Designing a nanobody against a ribonuclease P protein

A leucine, flanked by alanines at the end of a short helix, marks this site on the ribonuclease P protein component from a Clostridiales bacterium.

Target sequence: MQQQYRIRKNGHFRFVYRRGKHASGKLIRLHYVKARRIQVGFSVSRQVGGAVTRNLVKRRLRESFRHLIPDVKGGHYVFTANPASALASYQELSNQMRALLSRVDALKGAP

Starting nanobody (VHH): QVQLVESGGGLVQAGDSLTLSCAASGRTSGTTSMGWFRQHPGKEREFVASIRDRTGTTYYADSVKGRFTISRDDVKNMVYLQMNSLKPEDTAVYYCAALAVSPRGTYFGWTLYWGQGTQVTVSS

Folding the sequences together gives this model.
Amino acid sequence: MQQQYRIRKNGHFRFVYRRGKHASGKLIRLHYVKARRIQVGFSVSRQVGGAVTRNLVKRRLRESFRHLIPDVKGGHYVFTANPASALASYQELSNQMRALLSRVDALKGAP
Amino acid sequence: QVQLVESGGGLVQAGDSLTLSCAASGRTSGTTSMGWFRQHPGKEREFVASIRDRTGTTYYADSVKGRFTISRDDVKNMVYLQMNSLKPEDTAVYYCAALAVSPRGTYFGWTLYWGQGTQVTVSS
């Protein structure tokens, strides 16, 4: 993930959590605040597993979002992995991510 | 609908082994992954192990790697967790879980099924 897209500060995460639209799936949750620039953060809870498992899930989420950057509107995005995300493949996480983006109206219009 | 029933829990001493079983029934054709989670007293559920239905690929939490083995019997629709070298820290309610997916137009619908849990208690 290119550094220009990363949310780094805890206050920024809290702002998106408080003010954002949200959508929840069985594997991941999304909070989204409309803004001009794309910024994204990823949170994976300890219930997902040990450090190796959490890093794998986080990497899959980053890669999924990276491929969607051309398709998303400007804004601040926070993705949170639920424990069941440890059961999911890259493709399953990516497909739910796109569905959640659609539900908060964060996808650009028809191609 | 998928129903999951766990069995094989009990009271054992540190160093013992147990095998947990999870019987899956109902419409299991959409299941892509099954696994085990556990819940320690006063804590949230945490991942233990999983197995992918088609590839057989397994994943383990760091705390159980090398001691626990997940396996699947496709004919019987059973998933097993072999737990060796049990420690008091392994004391928890163990839940079987299944992830099922189905197409919904351009998306997949996800359903997460849980069993009722089976208690494992490891005394020192």

All structures and effects on binding here are computed estimates, untested by experiment. Residues are numbered sequentially along each chain, without an antibody numbering scheme. Every swap is in the nanobody, and each mutant is made from, and compared with, the current lead: the best design so far. That is initially the starting nanobody, which the modelling cannot place reliably on the target.

1. Is F108L with W110Y a gain, a loss or a wash? A large predicted gain, and this mutant becomes the current lead. The nanobody now has a defined pose. In its CDR3 loop, Tyr110 lies against the target's Lys26, Leu27, Glu92 and Gln96 and hydrogen-bonds to the Glu92 backbone, while Leu108 grazes target Asn95. Tyrosine may suit this partly polar patch by combining a smaller ring with a hydroxyl, though the two swaps share the credit.

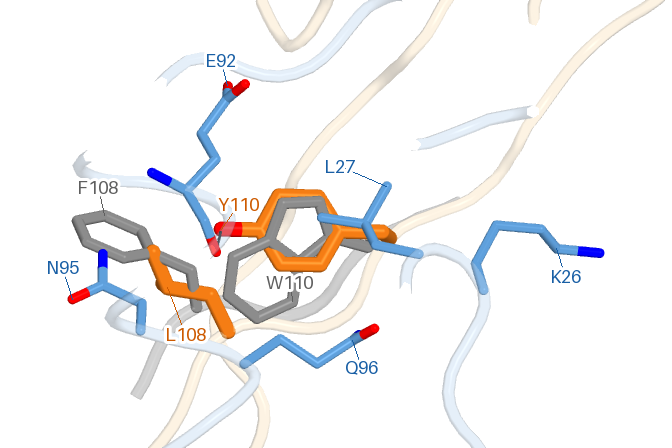
W110Y and F108L, with old side chains in gray, new ones in orange, and target Lys26, Leu27, Glu92, Asn95 and Gln96 in blue. Here and below, any dashes link polar atoms that lie close in one sampled model; the text counts only contacts that most of the models share.

2. After T31I, S33A and L112F, does binding go down? No, it is predicted to go up, and all three swaps are kept. In CDR3, Phe112 retains leucine's contacts with target Lys26 and Ala84 and also reaches Leu87. In CDR1, Ala33 gives up serine's hydrogen bond to the Leu87 backbone but stays against that residue, and Ile31 makes no lasting contact. Binder Phe47 and Ser50 now meet Leu87 too, so fuller enclosure of this hydrophobic side chain is a plausible cause.

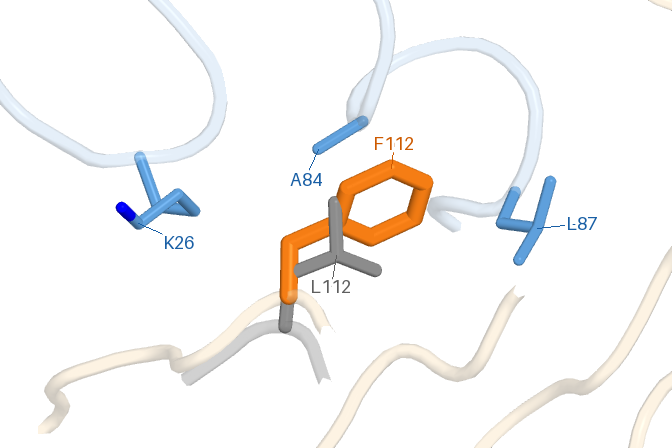
L112F beside target Lys26, Ala84 and Leu87.

3. How is binding affected by A33Y and S50R? Very negatively, by prediction, and the current lead stands. Binder Ala33 and Ser50, the latter in CDR2, both sit against target Leu87, and the mutant has no dependable pose. Two bulky replacements probably leave too little room for the leucine.

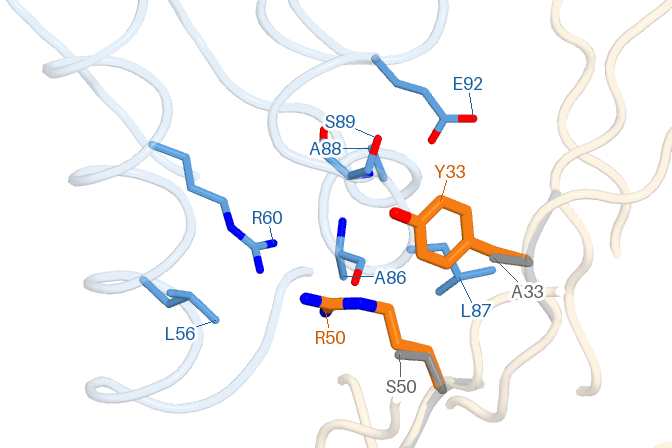
S50R and A33Y laid onto the earlier design's pose, near target Arg60, Ala86, Leu87 and Glu92.

4. Would R104S, Y110W and T111A count as affinity maturation? No, they erode predicted affinity and are dropped. Trp110 keeps tyrosine's contacts with target Lys26, Leu27 and Glu92 but loses Gln96. Binder position 104 has no stable contact before or after, and 111 only brushes Lys26 either way. The larger ring is the likeliest culprit, although it is not tested alone.

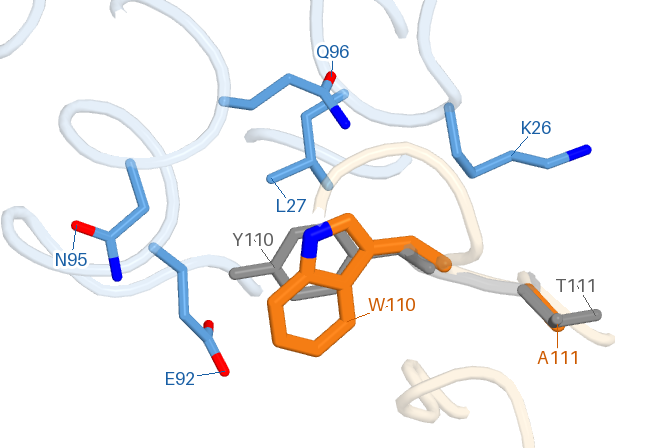
Y110W and T111A with target Lys26, Leu27, Glu92 and Gln96.

5. Do L99R and Y110S reduce affinity? Yes, modelled affinity falls sharply, and neither is kept. In the current lead, CDR3's Leu99 nestles against the nonpolar target residues Leu27, Leu87 and Ala88. Arginine would bring a charge into that cluster, while serine would remove the ring at binder position 110. Either could explain why the mutant cannot be placed reliably.

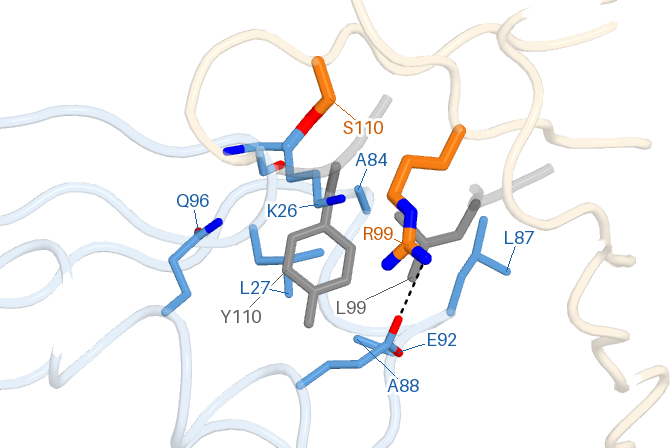
L99R and Y110S with target Leu27, Leu87, Ala88 and Glu92.

6. Gain, loss or wash for L99K with Y110L? A large predicted loss, leaving the current lead in place. Again no convincing pose emerges. Leucine keeps binder position 110 hydrophobic but lacks tyrosine's flat face and hydroxyl, and lysine puts a charge where Leu99 meets target Leu27 and Leu87. Burying that charge is probably costly, but its effect cannot be separated from the loss of Tyr110.

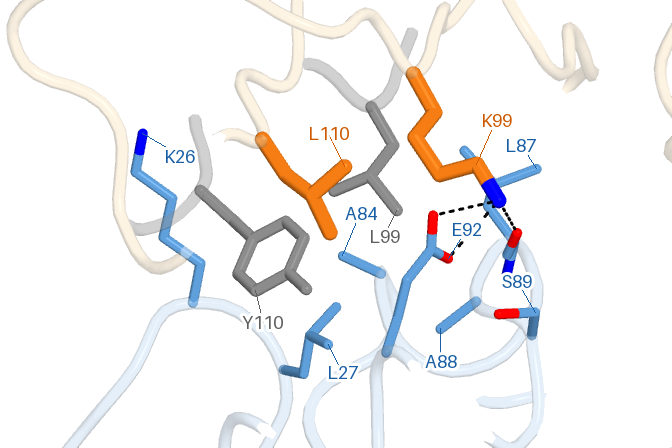
L99K and Y110L among target Lys26, Leu27, Leu87 and Glu92.

7. Does binding drop after R52S and F112I? Yes, it is predicted to drop steeply, and the mutant is set aside. In CDR2, Arg52 hydrogen-bonds to the target's Leu87 backbone, rests against Ser89 and forms a salt bridge with Glu92. Serine has neither the reach nor the charge for this, and the pose becomes uncertain. Ile112 also removes the binder's ring from target Lys26, Ala84 and Leu87, but the similar Leu112 supports a pose in mutant 1, so suspicion falls more on R52S.

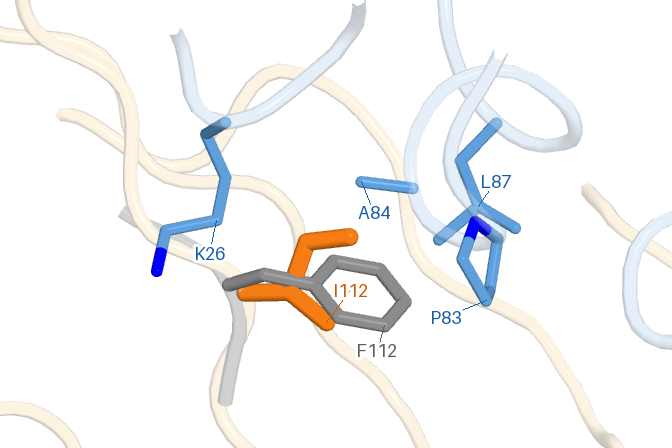
F112I laid onto the earlier design's pose, with target Lys26, Pro83, Ala84 and Leu87.

8. What do R52P and Y110F do to binding? They are expected to weaken it greatly, and both are discarded. The mutant finds no settled position. Proline cannot reproduce binder Arg52's salt bridge to target Glu92 and may distort CDR2. Phenylalanine removes only the hydroxyl of binder Tyr110, which looks the milder change, though this pair cannot prove it.

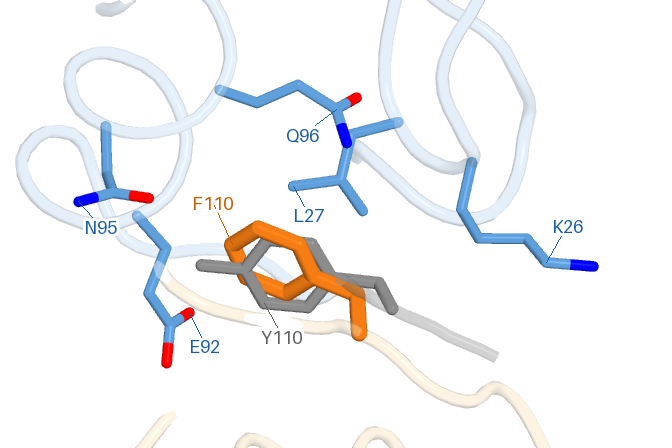
Y110F with target Lys26, Leu27, Glu92, Asn95 and Gln96.

9. Are S50K and R52K affinity-maturing swaps? No, computed affinity declines, and the current lead stays. Lys52 only grazes target Ser89, losing arginine's salt bridge and backbone hydrogen bond, which suggests that charge alone is not enough there. Lys50 gains hydrogen bonds to the target backbone at Ala86 and Ala88, but sits near the like charge of Arg60. Binder Phe47 also loses contact with target Thr53.

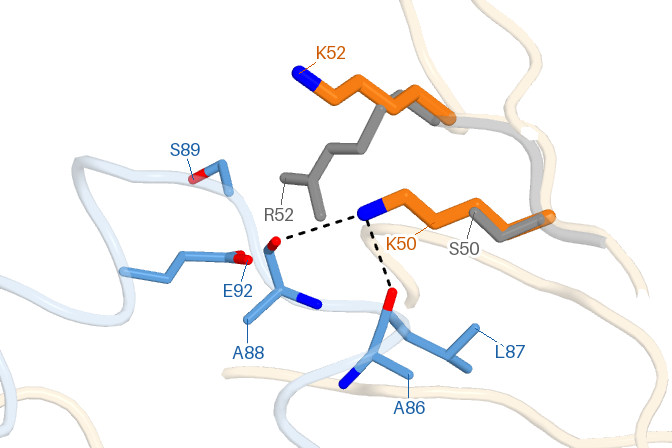
S50K and R52K with target Ala86, Leu87, Ala88, Ser89 and Glu92.

10. Is affinity reduced by G35E, L99S and F112L? Yes, the predicted reduction is large, and none is carried forward. All three binder positions border target Leu87, Gly35 only lightly, and no trustworthy pose remains. Glutamate adds bulk and charge beside a nonpolar residue, while the other swaps shrink the hydrophobic surface around it. Together they probably dismantle the leucine's pocket.

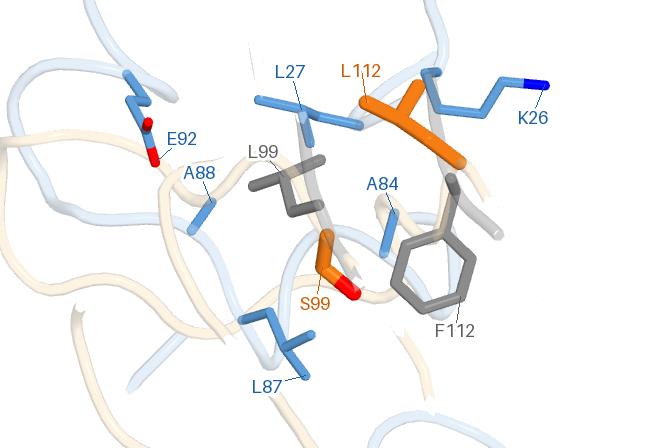
F112L and L99S laid onto the earlier design's pose, with target Leu27, Ala84, Leu87 and Ala88.

11. Do G105P and T111D amount to a gain, a loss or a wash? A predicted gain, and this mutant becomes the current lead. Pro105 makes no lasting contact and Asp111, like threonine, only brushes target Lys26, so the direct contacts explain little. Elsewhere in CDR3, Leu108 gains a backbone hydrogen bond to target Gln96. Proline may stiffen the loop in a useful shape, and aspartate may benefit from the nearby positive charge.

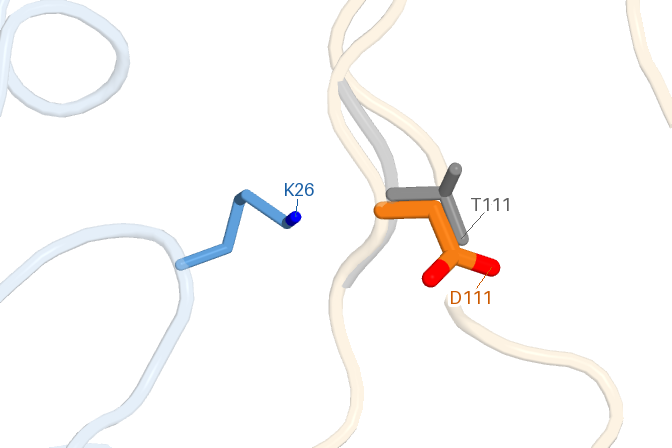
T111D beside target Lys26.

12. With Y107F and Y110K, does binding go down? Yes, far down in the prediction, so the current lead is unchanged. Binder Tyr107 only skims target Gln96, Ala99 and Arg103, whereas Tyr110 presses against Leu27, Glu92 and Gln96. The mutant has no reliable pose, more likely because of Y110K: a flexible, charged chain seems a poor substitute for the ring, even with Glu92 nearby.

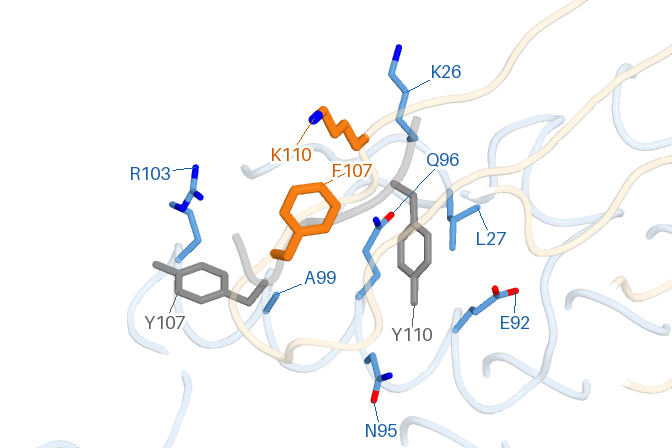
Y110K and Y107F with target Leu27, Glu92, Gln96, Ala99 and Arg103.

13. How does binding respond to Y107R, L108E and F112S? Negatively, as modelled, and the swaps are dropped. Glu108 forms a salt bridge with target Arg103 and meets Gly25, but gives up leucine's packing against Ala99 and Leu100. Binder Arg107 brings a like charge up against that same Arg103. Ser112 no longer reaches target Leu87, and binder Phe47 loses it too. The new ion pair apparently cannot repay these costs.

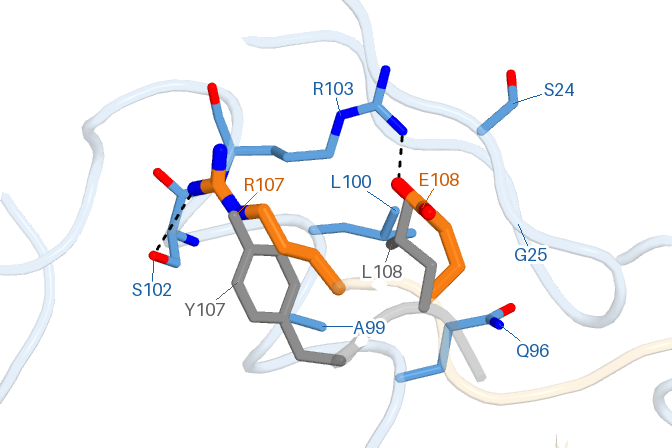
L108E and Y107R with target Gly25, Gln96, Ala99, Leu100 and Arg103.

14. Would G35A, Y59F and G109N mature affinity? No, they are predicted to erode it, and none is kept. Ala35 fits more closely against target Leu87, Phe59 trades a glancing contact with Arg60 for packing against Leu56, and Asn109 has no steady partner. However, binder Phe47 loses Leu87, and Leu108 loses both target Ala99 and its hydrogen bond to Gln96. Replacing the glycines may displace their neighbours through added bulk or reduced backbone freedom.

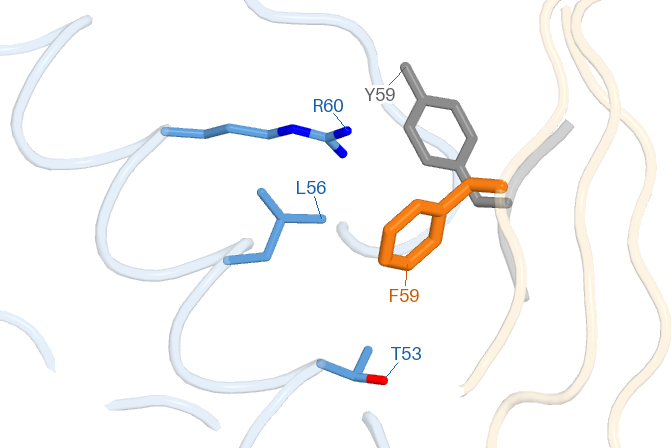
Y59F with target Thr53, Leu56 and Arg60.

15. Do Y107D and F112N lower affinity? Yes, predicted affinity decreases, and the current lead holds. Asn112 still meets target Lys26 and Ala84 but not Leu87, which binder Phe47 also releases. Asp107 makes only faint contacts with target Gly25, Lys26 and Gln96. As in mutant 13, a small polar residue at 112 seems to leave the target's leucine poorly covered.

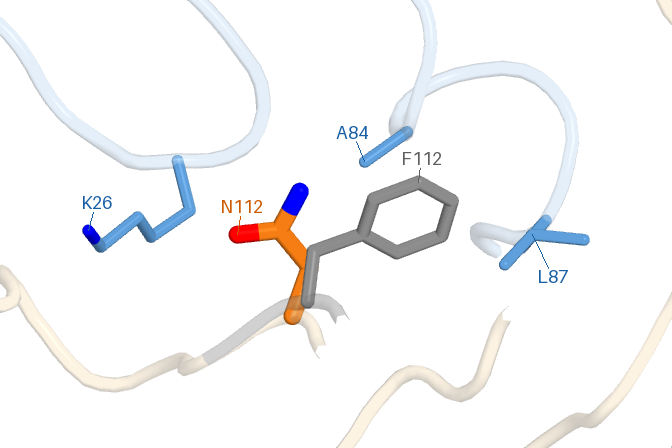
F112N with target Lys26, Ala84 and Leu87.

16. R54K with Y107D: gain, loss or wash? A computed gain, and both swaps enter the current lead. Asp107 replaces tyrosine's light contacts with a backbone hydrogen bond to target Gln96, and binder Asp111 now forms a salt bridge with Lys26. Position 54 in CDR2 has no stable contact either way. A more acidic CDR3 plausibly suits a surface bearing Lys26 and Arg103. Since mutant 15 also carries Y107D, its setback now points more firmly to F112N.

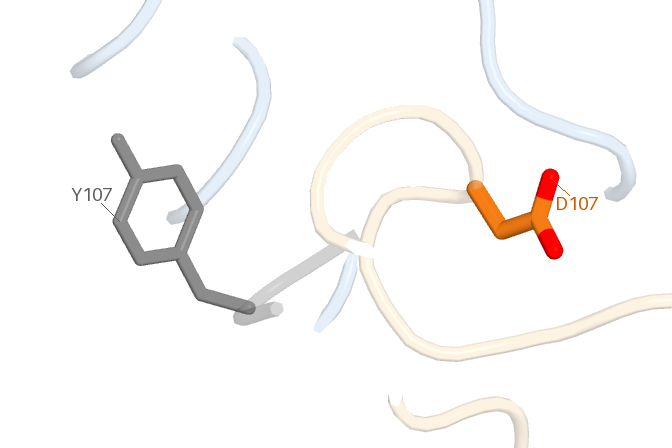
Y107D with the old binder laid onto the new pose and no target residue close enough to be drawn.

17. Does binding decline after Y110W, D111F and F112W? Yes, a severe decline is predicted, and the mutant is rejected. It cannot be positioned with confidence. The swaps remove the hydroxyl of binder Tyr110, a residue that now hydrogen-bonds to target Asn95, and the charge that pairs Asp111 with Lys26. Trp112 may also be too large for phenylalanine's place beside target Ala84 and Leu87. Any of these could contribute.

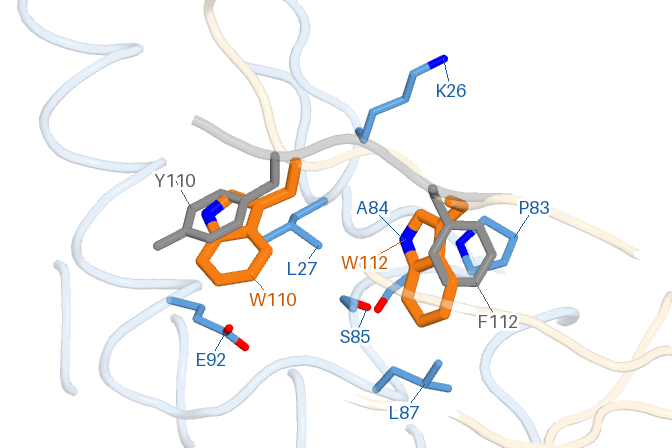
Y110W and F112W laid onto the earlier design's pose, with target Lys26, Leu27, Ala84, Leu87 and Glu92.

18. How is binding affected by D53S and T57I? Hardly at all, by prediction, so the current lead is retained. Neither CDR2 position makes a lasting target contact before or after, which fits the level result. Binder Leu108 loses its contact with target Arg103 at no evident net cost.

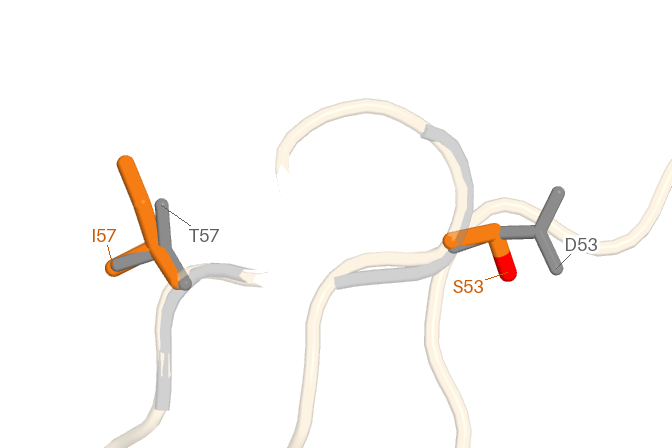
D53S and T57I, with no target residue near enough to be drawn.

19. Is S50N with D107L an affinity-maturing change? No, expected affinity falls, and it is not adopted. Asn50 stays against target Leu87 and adds a hydrogen bond to the Ala86 backbone, while binder Tyr59 gains contacts with target Thr53 and Leu56. But Leu107 loses the bond to target Gln96, and other CDR3 links go too: Pro105's hydrogen bond to Arg103, Leu108's packing against Gln96 and Tyr110's hydrogen bond to Asn95. This loosening of the loop probably outweighs the additions.

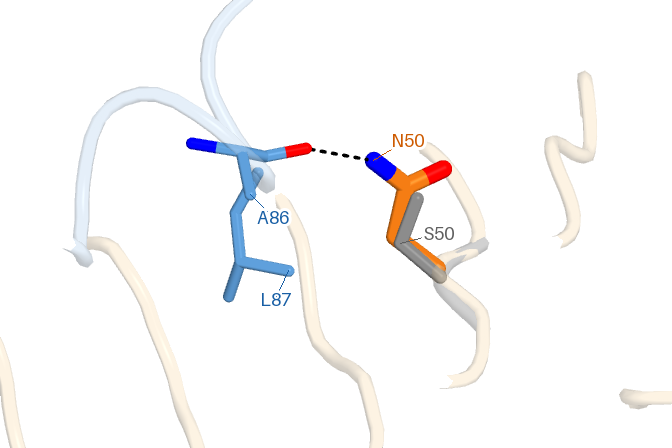
S50N beside target Ala86 and Leu87.

The best design overall is mutant 16, which carries T31I, S33A, R54K, G105P, Y107D, F108L, W110Y, T111D and L112F. Its interface is modelled with confidence, and it is predicted to bind far better than the starting nanobody.

Final sequence: QVQLVESGGGLVQAGDSLTLSCAASGRTSGITAMGWFRQHPGKEREFVASIRDKTGTTYYADSVKGRFTISRDDVKNMVYLQMNSLKPEDTAVYYCAALAVSPRPTDLGYDFYWGQGTQVTVSS

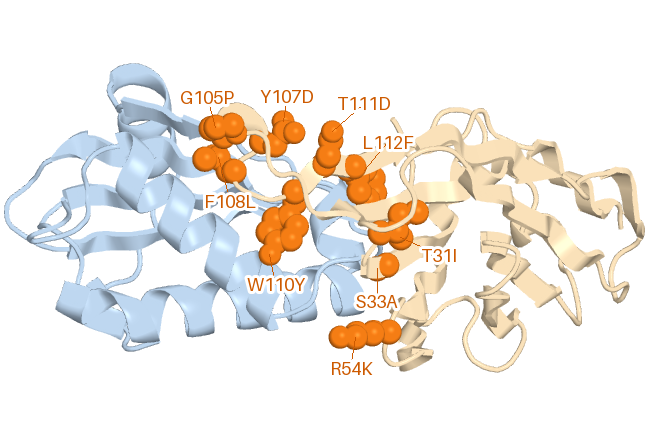
The whole final complex, with the target in pale blue, the binder in pale orange and side chains that differ from the start as orange spheres.

What does this target want from a binder? The predictions favor a close, mostly hydrophobic pocket around target Leu87, built from binder Leu99, Phe112 and the framework residues Phe37 and Phe47, with small residues at 33, 35 and 50 leaving room. At its rim they favor arginine at binder position 52, which reaches both the Leu87 backbone and target Glu92.

Along the target helix running from Glu92 to Arg103, they favor a CDR3 with tyrosine at 110, for its ring and its hydrogen bond to Asn95, and leucine at 108 against target Ala99 and Leu100. Binder Pro105 and Asp107 add backbone hydrogen bonds, and Asp111 pairs with target Lys26.

The predictions argue against charged or small polar residues at binder position 99, bulk that crowds the pocket, small polar residues at 112, replacement of Arg52 or Tyr110, and positive charges beside target Arg60 or Arg103. Because every mutant combines swaps, these preferences for single positions remain inferences.